Side-chain swaps in a nanobody against a cupredoxin domain-containing protein

The target is a cupredoxin domain-containing protein from Robiginitomaculaceae.

Target sequence: MTRFPTHHFRLGNFGLGSTGAKALLISLIAFPAGVLAQSQDVITISQKKRKYAPGAVTIKTGDKLRIVNDDIFLHHAFIDEETMTFDSGSMEEGETRDIEFTAAGSFQVRCAIHPKMRLDVTVE

Starting nanobody, numbered sequentially along the chain: EVQLVESGGGLVQPGRSLTLSCAASGFTLEDYYFGWYRQAPGKQRELVAAIFRRFTFYADSVKGRFTISRDNAKNSIYLQMNSLRPEDTALYYCAAYPISEDDDYWGQGTQVTVSS

Co-folded model of the target and the binder:
């Protein structure tokens, strides 16, 4: 049985034979606290009346879609392309799923329940 | 030309099984979404089961009793219906939806009647 323990600082065994009163200088290099914020848009797409609204979007690499089930019945969003797959599972009323697009291209979000539901996604 | 022809309907007693078949011609199955739909008298047509590539869907009313499948070598789609109930009585349609087009194609329907 393996567990993933919390990472601990390695404490070296320090020899006790050190001579002289050498001060241990710990150089604290301040790591920059700021990471440049990656520009990422979240575009909301509604599933309503068995349609994606809007039915087509153009987004940038790194953006994501937030699919929202605004119908009172189930939906099941998926992408099944050679370069990308996504499967929301069954989505009940009010549920959401986020889809991140990491590569440029053209993709289609469909519904496994409603064959005419299509969202065309262009990623630049 | 795309054609879908359903067969396998009939009159059966509750608890029995039927297999519906949908013979497809004029296209290959892999590029199409397929659904079995049914319409009972006085009711709206409803999706019963669907298959597209690795994805399947079943209506809650039939889950665990019905199984959709396809046989690419025979260019056919099947609906295995087990443990039939009177509520399953309907005209059953096979439908095909090409992924690249807005057209849909329907068969003529095959009647399933479940009655003692």
């Amino acid at each position: 049985m393996t567990r993933f323990p919390t990472h601990h600082f390695r404490l070296g065994n320090f020899g006790l034979g050190s001579t002289g009163a050498k001060a241990l200088l710990i150089s604290l290099i301040a790591f920059p606290a700021g990471v440049l914020a990656q520009s990422q848009d979240v575009i909301t797409i509604s599933q309503k009346k068995r349609k994606y609204a809007p039915g087509a979007v153009t987004i940038k690499t790194g953006d994501k879609l937030r699919i929202v089930n605004d119908d009172i019945f189930l939906h099941h969003a998926f992408i099944d392309e050679e370069t990308m797959t996504f499967d929301s599972g069954s989505m009940e009323e009010g549920e959401t799923r986020d889809i991140e697009f990491t590569a440029a291209g053209s993709f289609q979000v469909r519904c496994a329940i409603h064959p005419k539901m299509r969202l065309d996604v262009t990623v630049e | 030309e795309v054609q879908l022809v359903e067969s396998g309907g009939g009159l059966v007693q509750p608890g029995r099984s039927l297999t519906l078949s949908c013979a497809a011609s004029g296209f290959t199955l892999e590029d199409y979404y397929f659904g079995w739909y049914r319409q009972a008298p006085g009711k709206q047509r409803e999706l019963v089961a669907a298959i597209f590539r690795r994805f399947t869907f079943y209506a809650d009313s039939v889950k665990g009793r019905f199984t959709i499948s396809r046989d690419n070598a025979k260019n056919s789609i099947y609906l295995q219906m087990n443990s039939l109930r009177p509520e399953d009585t309907a005209l059953y349609y096979c439908a095909a939806y090409p992924i690249s087009e807005d057209d849909d194609y329907w068969g003529q329907g095959t009647q399933v009647t479940v009655s003692s």

All structures and binding effects here are computed, not measured.

What happens on changing the binder's tyrosine 33 to leucine, in CDR1?

Prediction: The mutant underperforms the starting design in silico and is dropped. Tyr33 hydrogen-bonds to the backbone of target Ala112 and Ile113 and rests against Ala112 and Pro115. With leucine, the binder cannot be placed reliably, perhaps because this shorter side chain has no hydrogen-bond donor.

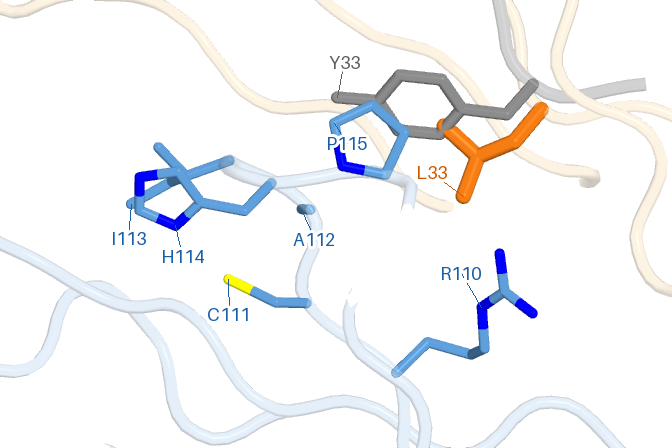
Tyrosine 33 to leucine near target Ala112, Ile113 and Pro115, with the old side chain gray, the new one orange and the target blue. Only one of the repeated predictions is pictured each time, with dashes for its possible hydrogen bonds; only those that persist from model to model count as bonds in the text.

What about tyrosine 33 to tryptophan?

Prediction: This swap is expected to help and is kept. Trp33 retains the hydrogen bond to target Ala112 and the contact with Pro115, though it gives up the bond to Ile113 and the packing against Ala112. Its broader ring may cover the proline better while still supplying a donor.

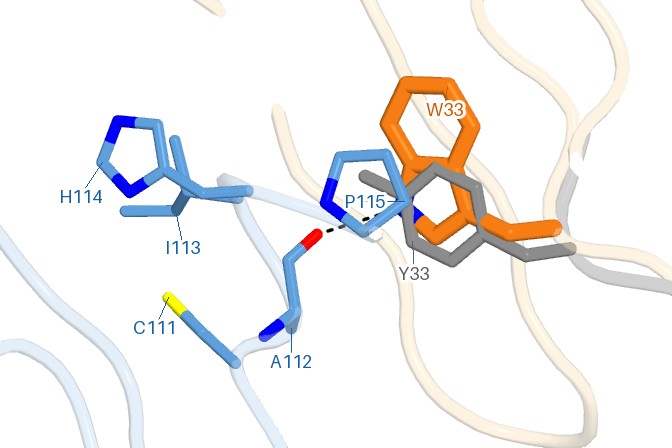
Tyrosine 33 to tryptophan, beside target Cys111 through Pro115.

How does the binder fare with phenylalanine 57 to tyrosine in CDR2, plus tyrosine 97 to phenylalanine and isoleucine 99 to leucine in CDR3?

Prediction: The calculation disfavors the trio, and it is discarded. Beforehand, Phe57 meets target Ile113, Tyr97 meets target Pro115 and Lys116, and Ile99 meets target Arg110. The mutant yields no dependable complex, and no single swap can be blamed.

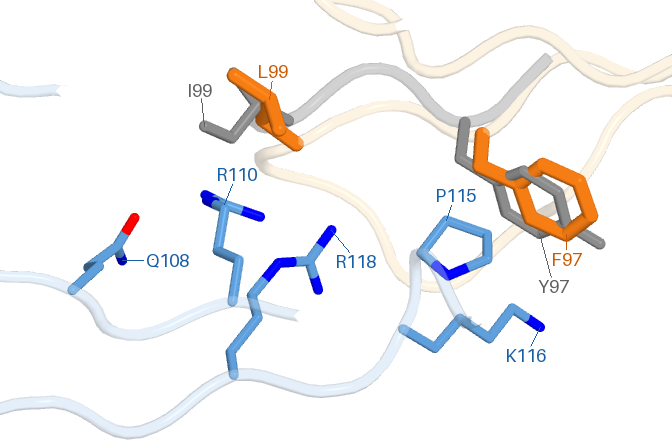
Tyrosine 97 to phenylalanine and isoleucine 99 to leucine, near target Arg110, Pro115 and Lys116.

What follows from phenylalanine 55 to isoleucine, in CDR2?

Prediction: The mutant outperforms the best design so far in silico and replaces it. Phe55 lies against target Phe78, Asp80 and Asp87, whereas Ile55 touches Phe78 and Asp87. The smaller side chain plausibly preserves hydrophobic contact without crowding the charged Asp80.

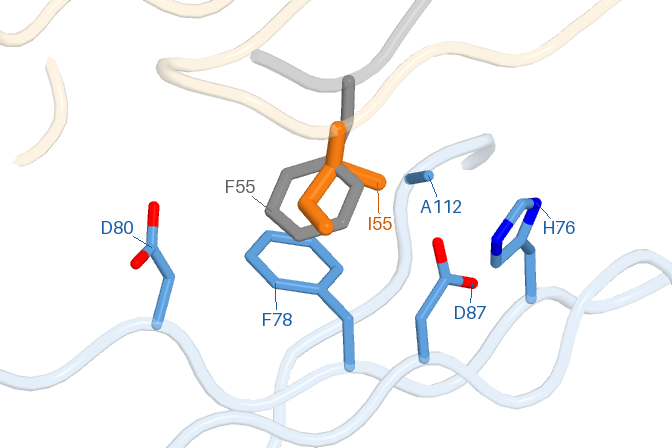
Phenylalanine 55 to isoleucine, with target Phe78, Asp80 and Asp87.

Next door in CDR2, what does arginine 54 to glutamate do?

Prediction: It is expected to hurt, so arginine stays. The salt bridge from Arg54 to target Asp80 gives way to a glancing contact, and the two acids probably repel. A new contact between binder Phe57 and target Ala112 does not appear to compensate.

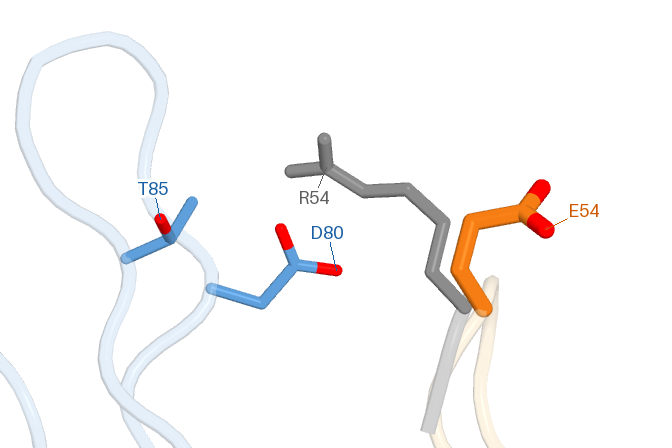
Arginine 54 to glutamate, with target Asp80 and Thr85.

What is the effect of isoleucine 99 to phenylalanine, in CDR3?

Prediction: The swap is computed to be roughly neutral and is not adopted. Either side chain leans on target Arg110, so the ring finds no new partner in this mutant.

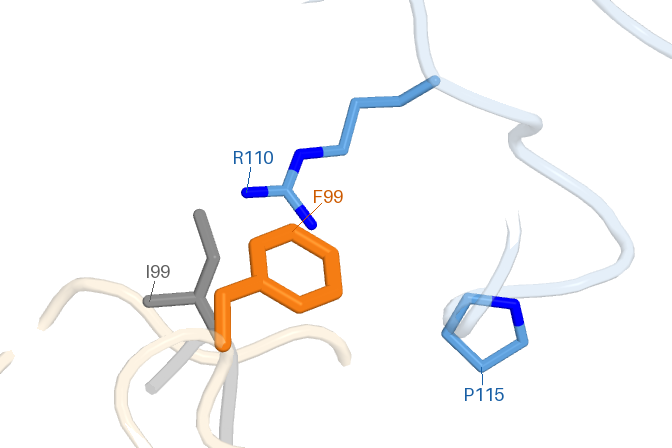
Isoleucine 99 to phenylalanine, with target Arg110 and Pro115.

What if isoleucine 99 to phenylalanine comes with glutamate 101 to threonine and aspartate 103 to glutamate, all in CDR3?

Prediction: The combination is favored by the calculation, and all three swaps carry forward. Phe99 now reaches target Pro115 as well as Arg110, while side chains 101 and 103 make no lasting target contact before or after. Since phenylalanine alone is neutral, one or both companions seem to matter, perhaps by adjusting the loop's shape or charge.

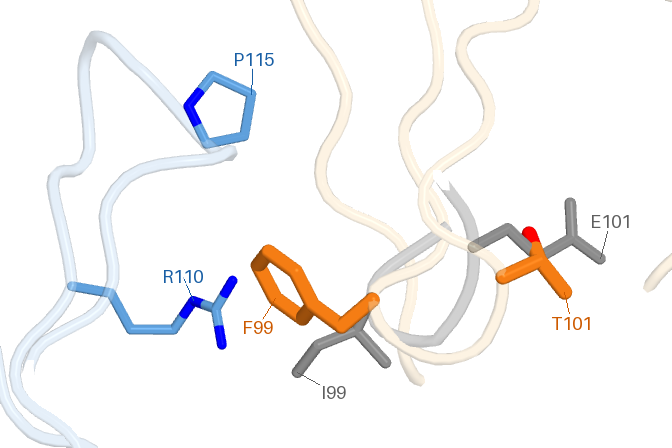
Isoleucine 99 to phenylalanine and glutamate 101 to threonine, with target Arg110 and Pro115.

In the same loop, how does aspartate 102 to glutamate fare?

Prediction: It is computed to be favorable and joins the design. Asp102 only grazes target Lys116, but Glu102 forms a salt bridge with target Arg118. The extra methylene likely gives the same negative charge the reach it needs.

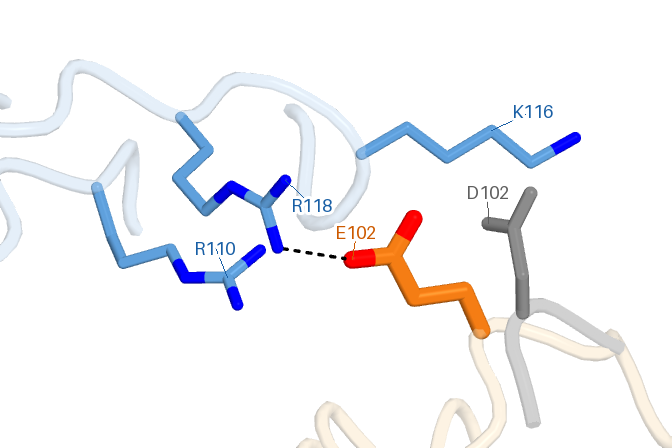
Aspartate 102 to glutamate, with target Arg110, Lys116 and Arg118.

What comes of pairing tyrosine 97 to histidine with serine 100 to arginine, in CDR3?

Prediction: The pair is strongly disfavored by the calculation and is set aside. His97 keeps tyrosine's contacts with target Pro115 and Lys116, and Arg100 brushes target Arg118, where serine has no stable partner. However, binder Phe99 loses target Pro115, and binder Glu102 loses its bridge to Arg118. Added positive charge may suit this basic patch poorly, but this mutant cannot separate the two swaps.

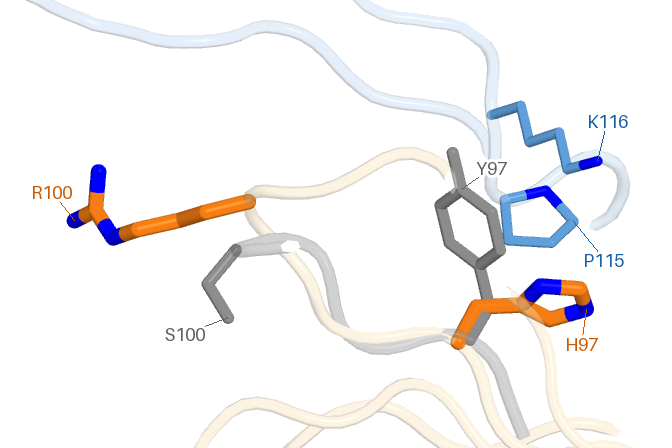
Tyrosine 97 to histidine and serine 100 to arginine, with target Pro115 and Lys116.

How about aspartate 104 to glutamate, near the end of CDR3?

Prediction: The mutant underperforms in silico, and Asp104 remains. Both acids form a salt bridge with target Lys116, so the contacts do not explain the difference.

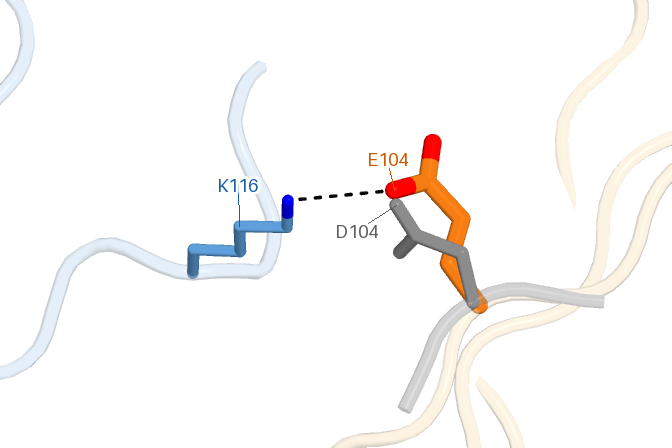
Aspartate 104 to glutamate, with target Lys116.

What results from tryptophan 33 to tyrosine in CDR1, with tyrosine 97 to phenylalanine and phenylalanine 99 to glutamine in CDR3?

Prediction: Together they are expected to hurt greatly, and none is kept. Tyr33 still hydrogen-bonds to target Ala112, but Phe97 loses target Lys116. Gln99 merely skims the surface, where phenylalanine lies against target Phe78, Arg110 and Pro115. The binder also shifts: its Arg53 trades target Asp80 for Glu81, and its Ile55 leaves target Asp87. Lost CDR3 packing may contribute, though each swap's share is unknown.

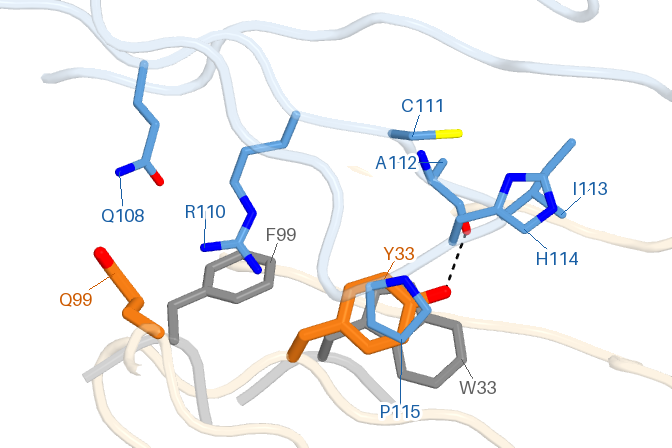
Tryptophan 33 to tyrosine and phenylalanine 99 to glutamine, near target Arg110, Ala112 and Pro115.

What does tyrosine 97 to histidine do alone?

Prediction: It is computed to be unfavorable, leaving the best design so far unchanged. His97 still meets target Pro115 and Lys116, yet binder Phe99 and Glu102 again lose target Pro115 and Arg118, respectively. Histidine thus seems enough to unsettle this loop, and Arg100 probably deepens the loss in the earlier pair.

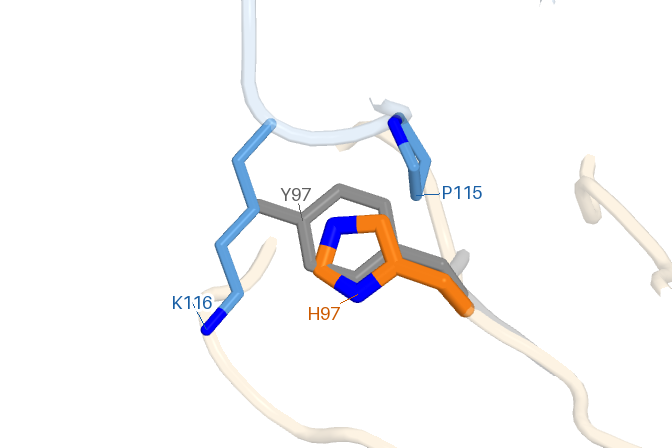
Tyrosine 97 to histidine, with target Pro115 and Lys116.

How does arginine 54 to glutamate fare in the present design?

Prediction: Here it underperforms by a wide margin in silico and is rejected. The swap removes the binder arginine that pairs with target Asp80, and no trustworthy arrangement of the complex emerges. Both results at this position fit repulsion between neighboring acids.

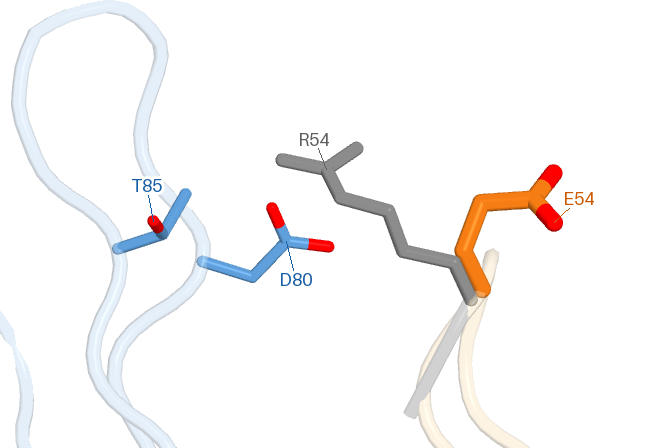
Arginine 54 to glutamate, overlaid on the earlier design's pose, with target Asp80 and Thr85.

What if tyrosine 97 to histidine is accompanied by proline 98 to asparagine, its CDR3 neighbor?

Prediction: The calculation favors this mutant, which becomes the best design so far. His97 keeps the contacts with target Pro115 and Lys116 and adds a hydrogen bond to the Pro115 backbone. Target Arg110 gains a hydrogen bond with the backbone of binder Phe99 and a salt bridge with binder Glu102. Neither residue at 98 holds a target contact, so replacing the rigid proline may let the loop settle in a way that accommodates histidine.

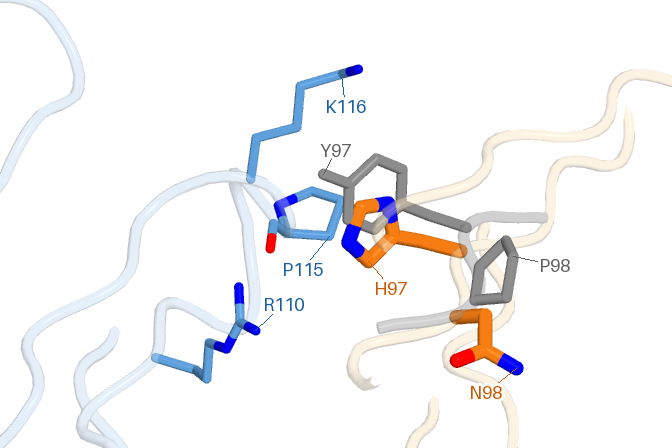
Tyrosine 97 to histidine and proline 98 to asparagine, with target Arg110, Pro115 and Lys116.

With Asn98 in the binder, what is the effect of histidine 97 to tyrosine?

Prediction: The two designs are about level in silico, and His97 stays. Tyr97 touches target Pro115 and Lys116 without the hydrogen bond, and binder Glu102 loses its bridge to target Arg110. Those bonds therefore seem dispensable, which points to position 98 as the main source of the preceding gain.

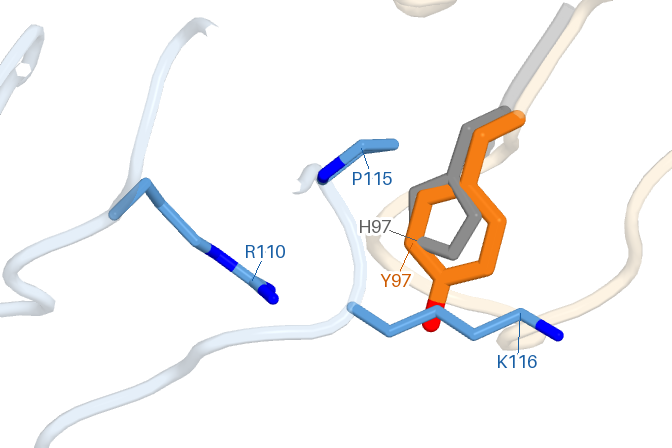
Histidine 97 to tyrosine, with target Arg110, Pro115 and Lys116.

What happens with arginine 53 to isoleucine and isoleucine 55 to tyrosine in CDR2, plus glutamate 102 to tryptophan in CDR3?

Prediction: The set is computed to be highly unfavorable and is dropped. It removes the charges that link binder Arg53 to target Asp80 and binder Glu102 to target Arg110 and Arg118. It also puts a bulky ring where Ile55 meets target Phe78 and Asp87. The mutant has no reliable placement, and any of these changes could be responsible.

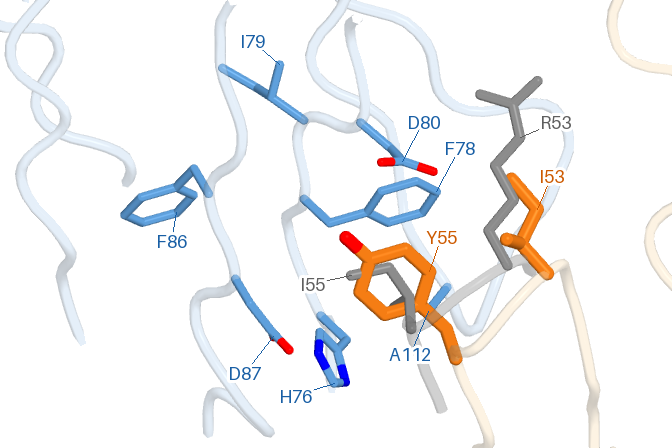
Isoleucine 55 to tyrosine and arginine 53 to isoleucine, near target Phe78, Asp80 and Asp87.

The best design overall carries Trp33, Ile55, His97, Asn98, Phe99, Thr101, Glu102 and Glu103. It far outperforms the starting nanobody in silico, and its interface is predicted with confidence.

Final sequence: EVQLVESGGGLVQPGRSLTLSCAASGFTLEDYWFGWYRQAPGKQRELVAAIFRRITFYADSVKGRFTISRDNAKNSIYLQMNSLRPEDTALYYCAAHNFSTEEDYWGQGTQVTVSS

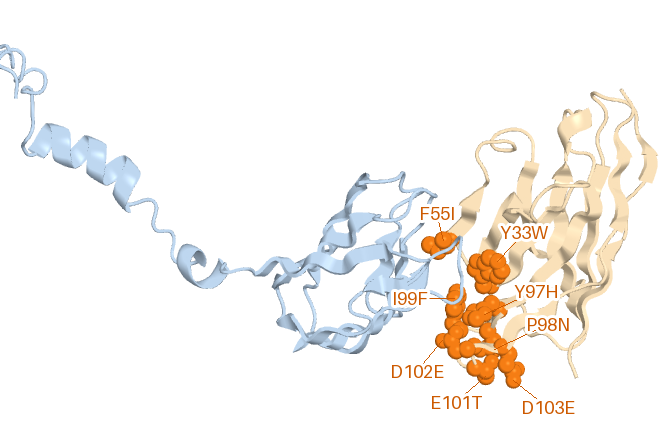
The whole final complex, with the target pale blue, the binder pale orange and side chains that differ from the start as orange spheres.

Against this target, the predictions favor nonpolar packing supported by complementary charges. Binder position 33 does best with a large aromatic donor, tryptophan, which covers target Pro115 and bonds to the Ala112 backbone. At 55, isoleucine is preferred to phenylalanine beside target Phe78. Binder Phe52 and Phe99 also meet Phe78, and binder Leu47 and Phe57 cover target Ile113, although their individual worth is not established.

For charge, the predictions favor arginine in CDR2, at 53 and 54, near target Asp80. Only 54 is tested alone, while Arg53 holds the salt bridge in the final complex. CDR3 calls for acids of suitable length: glutamate at 102 for target Arg110 and Arg118, and aspartate at 104 for target Lys116. Position 97 accepts histidine or tyrosine against target Pro115 and Lys116 once asparagine occupies 98.

The calculations argue against leucine at 33, glutamate at 54 or 104, histidine at 97 beside Pro98, and probably arginine at 100. They also disfavor combinations that strip away the ring at 99 or the charges at 53 and 102. Loop residues with no target contact deserve attention too, since they can change how a neighboring swap is predicted to fare.